# Mutating an antibody Fv against an Imm45 family immunity protein

The target was an Imm45 family immunity protein from Bacteroidaceae, possibly a single domain of it.

Target sequence: MAKNQKHRIRLLDYKGETIHRGVIIQYEDVYTKTLWHLLVCEPENKIETLGCLLINISGYYAGCVEYVLPEESCSLECKYGIRTNWLISNWDKLMFNPQYKCPIQSVWLIDNGIGL

Starting Fv: VH: DVQLQESGPSLVKPSQTLSLTCSVTGDSVDFHRWSWIRKFPGNRLEYMGYVLAGVYTRYNPSLKSRISITRDTSKNQYYLDLNSVTTEDTATYYCANGGFVYWGQGTLVTVSA VL: DIVLTQSPATLSVTPGNSVSLSCRASQSIGLHLHWYQQKSHESPRLLIKAASVRESGIPSRFSGSGSGTDFTLSINSVETEDFGMYFCQQFIPHPLTFGGGTKLEIK

The predicted pose of the binder on its target:
């Protein structure tokens, strides 16, 4: 895949207050070297106390819900997004799973066309 | 630091439901996957399944519909219910975090008439 | 299900000698293999993650290697606290599965 990497930005360099649904969170797992792609999905409508879902879109577990974010992660601007400062502050806790881990400095956001 | 501890009965009669509690400190049961594993006599380990956010579960197909893993946010606990047990369900039961770094001490459950 | 076959089932060793424990997967799992130690009356202890990465606090005499289907745990200069059971575990296809274990015992 010679797909252009210019359409991604490091999480720590992103200046928006909200990471919107449709954005892909990309990171390479430091242990297995697997490149993960987690799609930010809007919260489950029937579970009002939860935030956005992160759904795997690559590899063996593509299509699986990997993370369900807590309500405090919800953007103050838009109920269908993740508050950027929350994600940065909680990345290590979110990724507290030694099977799949990435330093926050190596986390990227990929615009999936939602912000056009 | 994360700590997990199993609790529940050590003896269960056949056809009853085995119910265990895992108490978690140092992390939230609403966040990440929380797993149950069991060790049979003879040192065979079996992954039983996990719960994520109390809603998303994934169970070992070998347990069919007998297994349920749930959680209680206010107590920061998650639970194993295994229905219709037989003597073949006698094992040491462990709770563990999704990365298997933190394990409970294990609890032996004997299924016997 | 992925079957993990560990060999030998029992390995007798004099302290100070080095050993290698084998784990073979029934199909490729890439690097998605953990090694655990379990001593009597204790819970499993994660030693090596993702085939070759030592968990924090694990002595450097433990090392892991391999990928795909063939994996090895090596213990250089076995110490008396190393005796016990060793399990491999794959963590990619569901259901997650464990090997049958290798018992490391004093010769």
């Amino acid at each position: 895949m010679a797909k252009n990497q210019k359409h991604r930005i490091r999480l720590l360099d992103y200046k928006g207050e909200t990471i919107h649904r449709g954005v892909i969170i990309q990171y390479e797992d430091v242990y297995t070297k697997t490149l993960w792609h987690l799609l930010v999905c809007e919260p489950e409508n029937k579970i009002e106390t939860l935030g956005c879902l992160l759904i795997n879109i690559s590899g063996y577990y593509a299509g699986c819900v990997e993370y369900v974010l807590p309500e405090e992660s919800c953007s103050l601007e838009c109920k269908y997004g993740i508050r950027t400062n929350w994600l940065i502050s909680n990345w290590d806790k979110l990724m507290f799973n030694p099977q799949y881990k990435c330093p926050i400095q190596s986390v990227w956001l990929i615009d999936n066309g939602i912000g056009l | 630091d994360v700590q997990l501890q199993e609790s529940g009965p050590s003896l269960v009669k056949p056809s009853q439901t085995l119910s265990l509690t895992c108490s978690v400190t140092g992390d939230s049961v609403d966040f990440h996957r929380w797993s149950w594993i069991r060790k049979f006599p003879g040192n065979r380990l079996e992954y039983m399944g996990y719960v994520l956010a109390g809603v998303y579960t994934r169970y070992n197909p070998s347990l069919k519909s007998r297994i349920s893993i749930t959680r209680d946010t206010s107590k920061n606990q998650y639970y194993l219910d295994l229905n219709s047990v037989t003597t073949e369900d006698t094992a040491t039961y462990y709770c563990a975090n999704g990365g298997f770094v933190y394990w409970g001490q294990g609890t032996l459950v004997t299924v016997s008439a | 299900d992925i079957v993990l076959t560990q060999s030998p089932a029992t390995l007798s060793v004099t302290p100070g000698n080095s050993v290698s424990l084998s784990c073979r997967a029934s199909q490729s799992i890439g690097l998605h293999l953990h090694w655990y130690q379990q001593k009597s009356h204790e819970s499993p202890r994660l030693l090596i993650k993702a085939a070759s990465v030592r968990e924090s606090g694990i002595p450097s005499r433990f090392s892991g290697s391999g990928s795909g289907t063939d994996f090895t745990l090596s213990i250089n200069s076995v110490e008396t606290e190393d005796f016990g059971m060793y399990f491999c575990q794959q963590f990619i296809p569901h259901p997650l599965t464990f090997g049958g274990g290798t018992k490391l015992e004093i010769k």

The site combined a strand (Glu66 to Pro70), a helical patch (Trp86, Lys93, Leu94) and loops carrying Tyr31, Tyr60, Tyr61 and Phe96 to Tyr100. Below, H: and L: mark the binder's heavy and light chains, and unprefixed residues belong to the target. Numbering runs sequentially along each chain.

Nothing was measured: all structures and outcomes were computed. Each round mutated the reference, the best design so far, beginning with the starting Fv.

## Round 1: serine in place of H:Gly99, asparagine in place of L:Leu31 and L:Ile92

The glycine's backbone hydrogen-bonded to Asn97, and the leucine lay against Thr32. The isoleucine touched Tyr60 and Tyr61, bonding to the latter through its backbone. Taken alone, this variant was predicted to bind less tightly than the reference.

Serine still bonded to Asn97, but L:Asn31 only grazed Thr32, L:Asn92 lost Tyr61, and L:Lys49 lost its bond to Tyr31. Polar amides may have replaced the hydrophobic side chains poorly.

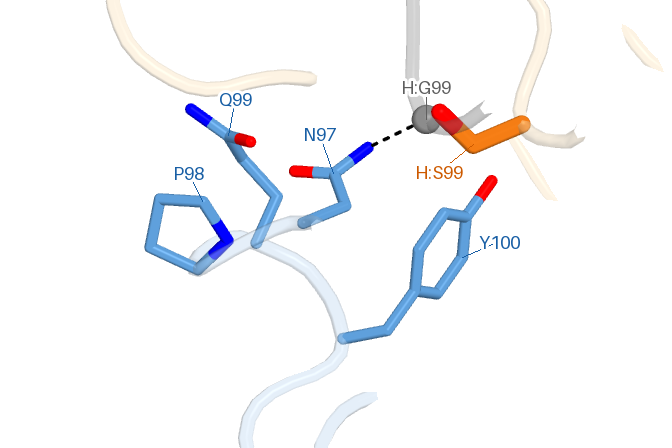
Serine in place of H:Gly99 near Asn97 to Tyr100, with the old side chain gray, the new one orange and target residues blue. Each close-up shows one of several predicted models, with close polar atoms joined by dashes; only those that persist from model to model count as bonds in the text.

## Round 2: serine in place of H:Arg33, aspartate in place of L:Ala50

The arginine formed a salt bridge with Glu66 and hydrogen bonds to the backbone of Val65 and Glu66. The alanine rested on Tyr31. When these mutations were introduced, the predicted complex was far weaker.

No reliable pose emerged. Losing the charge pair and putting a carboxylate against an aromatic ring were both plausible causes.

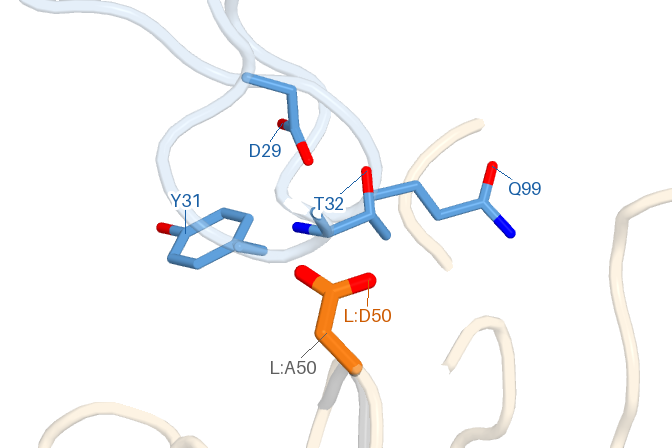
Aspartate in place of L:Ala50, overlaid on the reference pose near Asp29, Tyr31 and Thr32.

## Round 3: leucine in place of H:Arg33, glycine in place of H:Tyr56

While the arginine paired with Glu66, the tyrosine, in CDR-H2, covered Leu53, Val65 and Val68. This binder was a much weaker predicted hit than the reference.

Its placement was uncertain. Leucine could not complement Glu66, and glycine presumably left the hydrophobic patch bare.

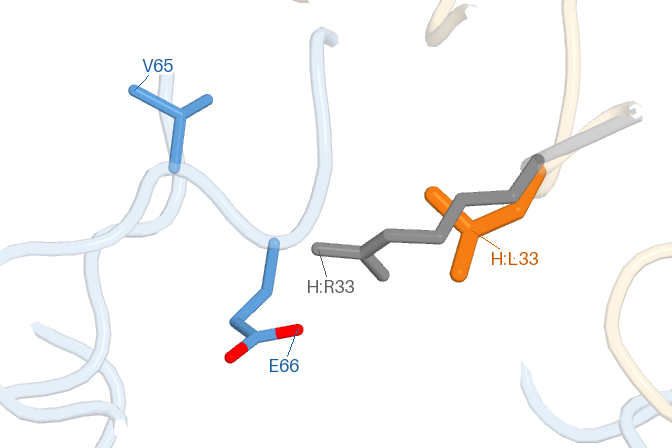
Leucine in place of H:Arg33, with Val65 and Glu66.

## Round 4: methionine in place of H:Tyr56, proline in place of H:Gly98, aspartate in place of L:Leu96

The tyrosine covered its hydrophobic patch, the glycine grazed Asn97 and Gln99, and the leucine brushed Tyr61. With these mutations in place, predicted binding fell steeply.

No trustworthy complex was modelled. A missing ring, a constrained CDR-H3 backbone or the new charge could each have contributed.

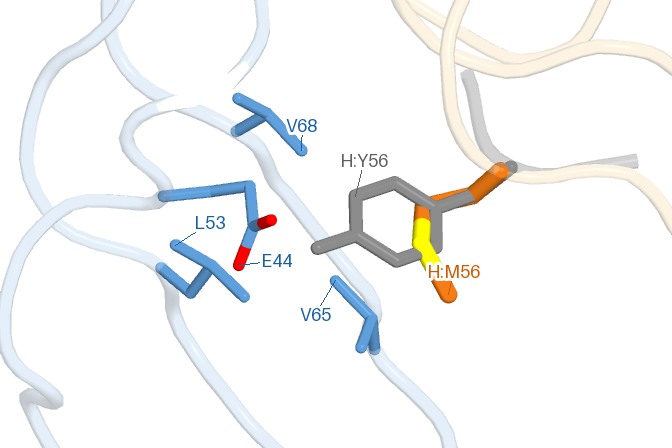
Methionine in place of H:Tyr56, with Glu44, Leu53, Val65 and Val68.

## Round 5: arginine in place of H:Ser28, glycine in place of L:Leu96

The serine had no consistent target contact, and the leucine only skimmed Tyr61. The pair's predicted effect on binding was a probable wash.

Arginine gained a salt bridge to Glu72, and glycine made no lasting contact. L:Lys49 traded its bond to Tyr31 for one to Pro98, while L:Phe91 lost Gln99 and Tyr100. Gains and losses may have cancelled.

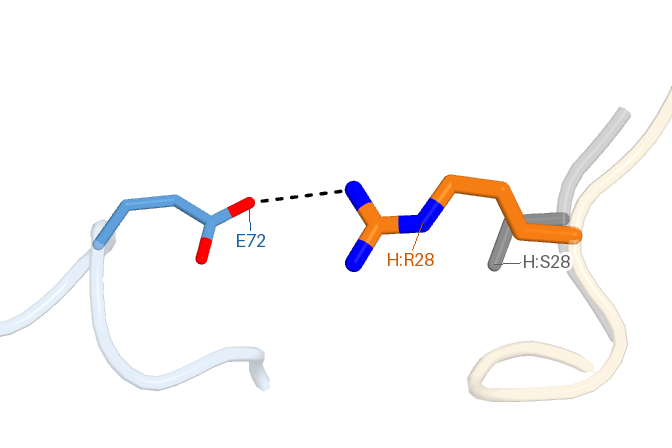
Arginine in place of H:Ser28, with Glu72.

## Round 6: isoleucine in place of H:Leu52, leucine in place of H:Phe100

H:Leu52 lay along Val65, Tyr67 and Val68, and the phenylalanine touched Gln99. The modelled variant appeared to bind about as tightly as the reference.

Isoleucine kept both valines and swapped Tyr67 for Glu66, while H:Leu100 lost contact. Nearby hydrogen bonds were reshuffled. Either aliphatic isomer seemed to suit this strand.

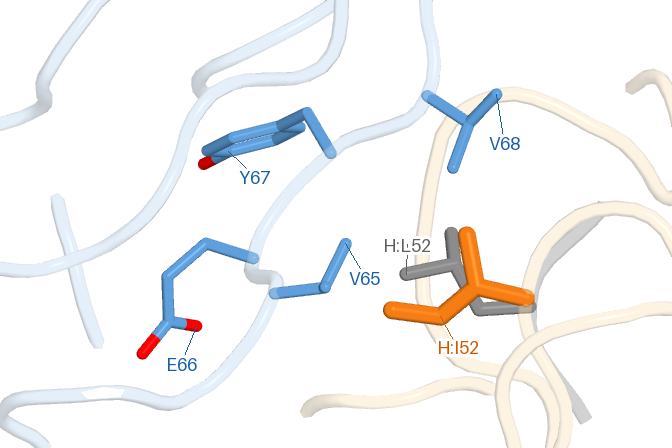
Isoleucine in place of H:Leu52, beside Val65 to Val68.

## Round 7: methionine in place of H:Phe31, glutamine in place of H:Leu52, threonine in place of H:Gly99

The phenylalanine, in CDR-H1, nestled among Pro70, Trp86, Lys93 and Leu94. The leucine lined the strand, and the glycine bonded to Asn97. Once all were introduced, the predicted complex was weaker.

Methionine lost Trp86 and Lys93. Glutamine bonded to the Glu66 backbone but gave up Val65 and Tyr67, and threonine scarcely reached Asn97. The new bond apparently could not offset these losses.

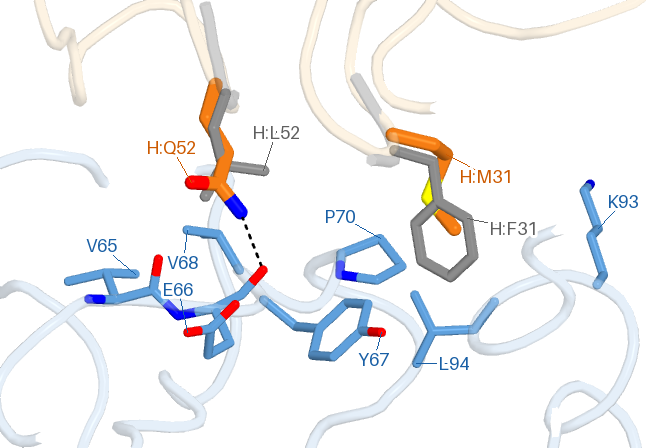
Glutamine in place of H:Leu52 and methionine in place of H:Phe31, with Val65 to Val68, Pro70, Lys93 and Leu94.

## Round 8: isoleucine in place of H:Tyr56, threonine in place of H:Gly99

The tyrosine spanned Leu53, Val65 and Val68, and the glycine held Asn97. This binder came out as a far weaker hit in the prediction.

It had no dependable pose. H:Thr99 had retained a pose in round 7, which cast suspicion on losing the tyrosine; hydrophobicity alone was perhaps insufficient there.

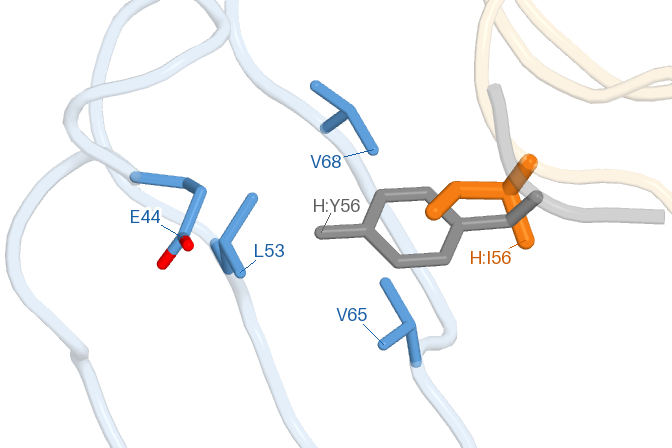
Isoleucine in place of H:Tyr56, with Glu44, Leu53, Val65 and Val68.

## Round 9: leucine in place of H:Phe100, alanine in place of H:Val101

These CDR-H3 neighbours touched Gln99 and Pro98, respectively. With both mutations in place, computed binding stayed about level.

Leucine again lost Gln99, alanine still reached Pro98, and H:Phe31 slipped off Lys93. Neither mutated position seemed to need its bulk.

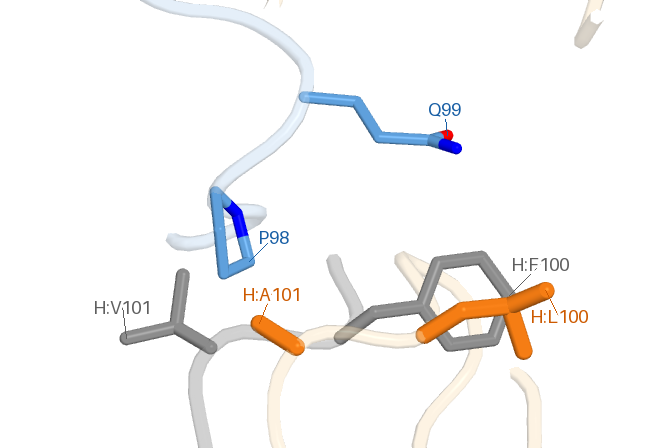
Alanine in place of H:Val101 and leucine in place of H:Phe100, with Pro98 and Gln99.

## Round 10: phenylalanine in place of H:Val55, isoleucine in place of H:Gly99 and L:Pro93

The valine touched Ile47, the glycine bonded to Asn97, and the proline sat against Tyr60. The predicted effect was a severe impairment.

The binder could not be placed with confidence. Crowding at H:99 would fit the earlier serine and threonine variants, though the other mutations could not be excluded.

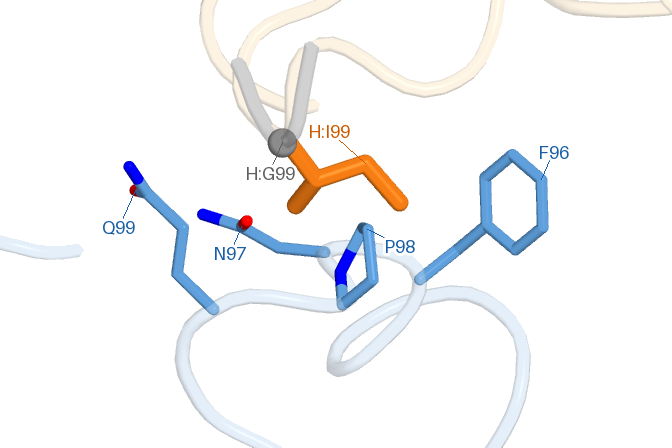
Isoleucine in place of H:Gly99, overlaid on the reference pose beside Phe96 to Gln99.

## Round 11: tryptophan in place of H:Phe31, alanine in place of H:Val101

The phenylalanine met Pro70, Trp86, Lys93 and Leu94, and the valine met Pro98. Taken alone, the variant was expected to bind more tightly, and it became the reference.

Tryptophan kept the same partners, while alanine lost steady contact. Since H:Ala101 had appeared in the neutral round 9, fuller packing by the larger ring was the likelier explanation, although tryptophan was never tested separately.

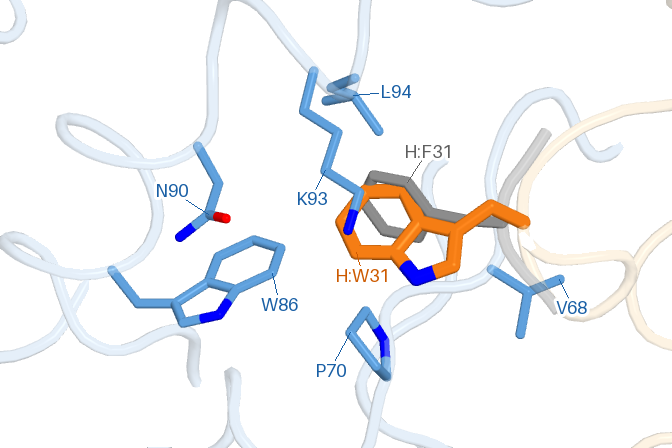
Tryptophan in place of H:Phe31, with Pro70, Trp86, Lys93 and Leu94.

## Round 12: alanine in place of H:Val55, glutamine in place of H:Asn97

The valine leaned on Ile47, and H:Asn97 just reached the target's Asn97. When the pair was introduced, the predicted complex was essentially no different, so the reference stood.

Alanine lost Ile47, glutamine reached Phe96, and L:Lys49 bonded to the Pro98 backbone. These changes possibly balanced.

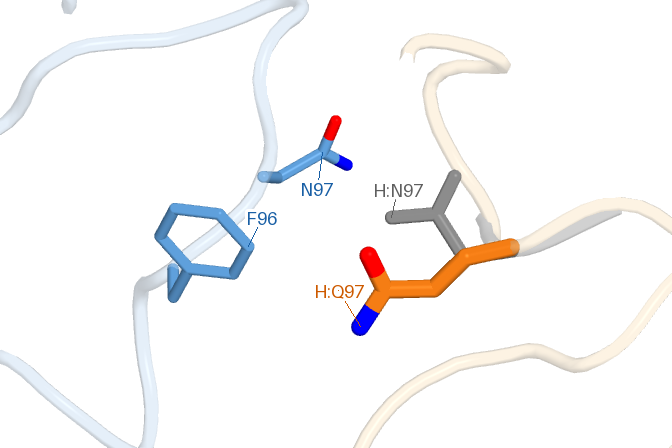
Glutamine in place of H:Asn97, with the target's Phe96 and Asn97.

## Round 13: threonine in place of H:Asn97, leucine in place of L:Ile92, isoleucine in place of L:Pro93

The asparagine was barely engaged. In CDR-L3, the isoleucine touched and backbone-bonded Tyr61, and the proline touched Tyr60. This binder was a stronger predicted hit and became the reference.

Threonine and H:His32 both gained Phe96, L:Ile93 kept Tyr60, and L:Leu92 only brushed the tyrosines. Enclosing Phe96 may have helped, but glutamine had reached it without net benefit, so the contacts did not fully explain the gain.

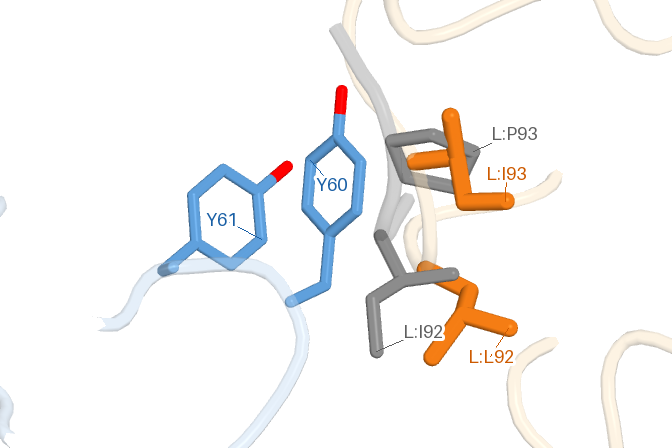
Leucine in place of L:Ile92 and isoleucine in place of L:Pro93, with Tyr60 and Tyr61.

## Round 14: glutamate in place of H:Asp27, lysine in place of H:Arg33

The aspartate grazed Phe96, and the arginine held Glu66 and the adjoining backbone. With both mutations in place, predicted binding rose, making this the reference.

The longer glutamate settled against Phe96, and H:Leu52 regained Tyr67. Lysine kept the salt bridge without the backbone bonds. Given rounds 2 and 3, positive charge seemed to be what H:33 needed, though neither mutation could be credited alone.

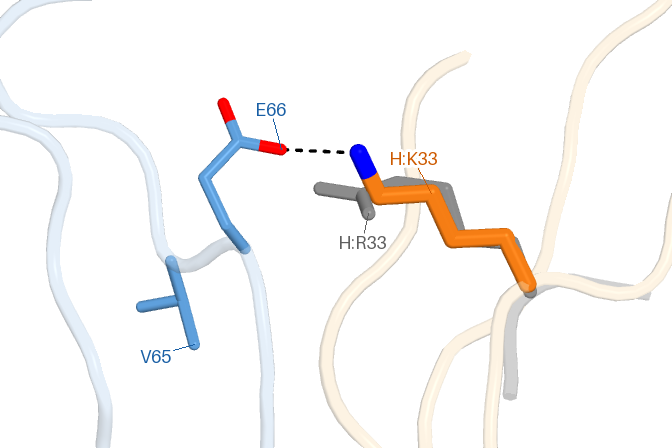
Lysine in place of H:Arg33, with Val65 and Glu66.

## Round 15: isoleucine in place of L:Val53, tyrosine in place of L:Glu55, methionine in place of L:Ile93

The valine touched Tyr31, the glutamate skimmed Pro98, and L:Ile93 lay on Tyr60. The computed effect was a probable impairment.

The new residues all packed against those same partners, but H:Arg58 lost Cys64 and L:His94 lost its backbone bond to Tyr61. Methionine may have unsettled CDR-L3.

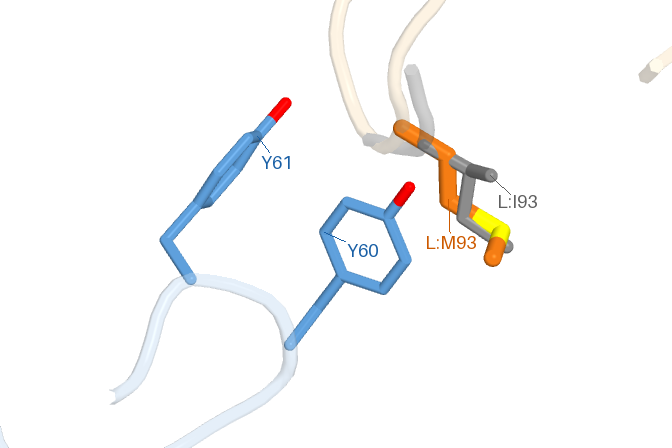
Methionine in place of L:Ile93, with Tyr60 and Tyr61.

## Round 16: leucine in place of L:His32, arginine in place of L:Lys49

The histidine touched Thr32 and hydrogen-bonded to Thr34. The framework lysine touched Tyr31 and Gln99 and bonded to the Pro98 backbone. The modelled variant appeared to bind less tightly than the reference.

Leucine kept only Thr32, and arginine only Tyr31. L:His94 gained packing on Tyr61, while H:Arg58 lost Cys64. The missing hydrogen bonds probably contributed.

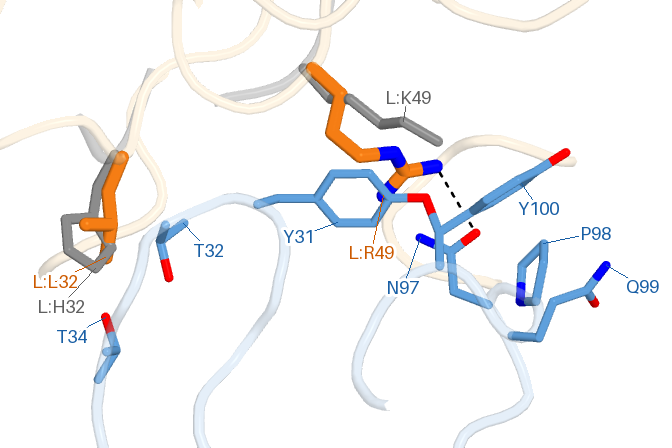
Arginine in place of L:Lys49 and leucine in place of L:His32, with Tyr31, Thr32, Thr34 and Asn97 to Tyr100.

## The resulting design and the target's preferences

The round 14 design was best overall, with a confidently modelled interface and far better predicted binding than the start. It carried H:Glu27, H:Trp31, H:Lys33, H:Thr97, H:Ala101, L:Leu92 and L:Ile93.

Final Fv: VH: DVQLQESGPSLVKPSQTLSLTCSVTGESVDWHKWSWIRKFPGNRLEYMGYVLAGVYTRYNPSLKSRISITRDTSKNQYYLDLNSVTTEDTATYYCATGGFAYWGQGTLVTVSA VL: DIVLTQSPATLSVTPGNSVSLSCRASQSIGLHLHWYQQKSHESPRLLIKAASVRESGIPSRFSGSGSGTDFTLSINSVETEDFGMYFCQQFLIHPLTFGGGTKLEIK

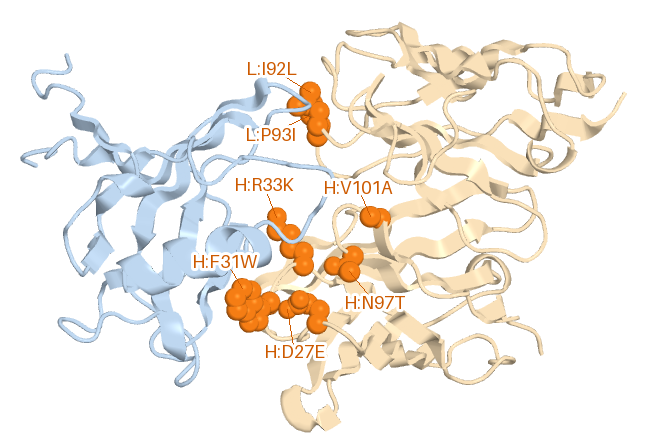
The final complex, with the target pale blue, the binder pale orange and side chains differing from the start as orange spheres.

The predictions favored a large aromatic at H:31 against Pro70 and Trp86, a positive charge at H:33 for Glu66, an aliphatic residue at H:52, and tyrosine at H:56 over Leu53, Val65 and Val68. Packing around Phe96 from H:27, H:32 and H:97 accompanied gains. In the light chain, they favored hydrophobic residues at L:92 and L:93 beside Tyr60 and Tyr61, and keeping the hydrogen bonds of L:His32 and L:Lys49. H:100 and H:101 tolerated smaller side chains.

Every variant that neutralized H:33, replaced H:Tyr56 or added a side chain at H:Gly99 was predicted to bind worse. Those mutations always came with others, but they were the ones the predictions most consistently argued against.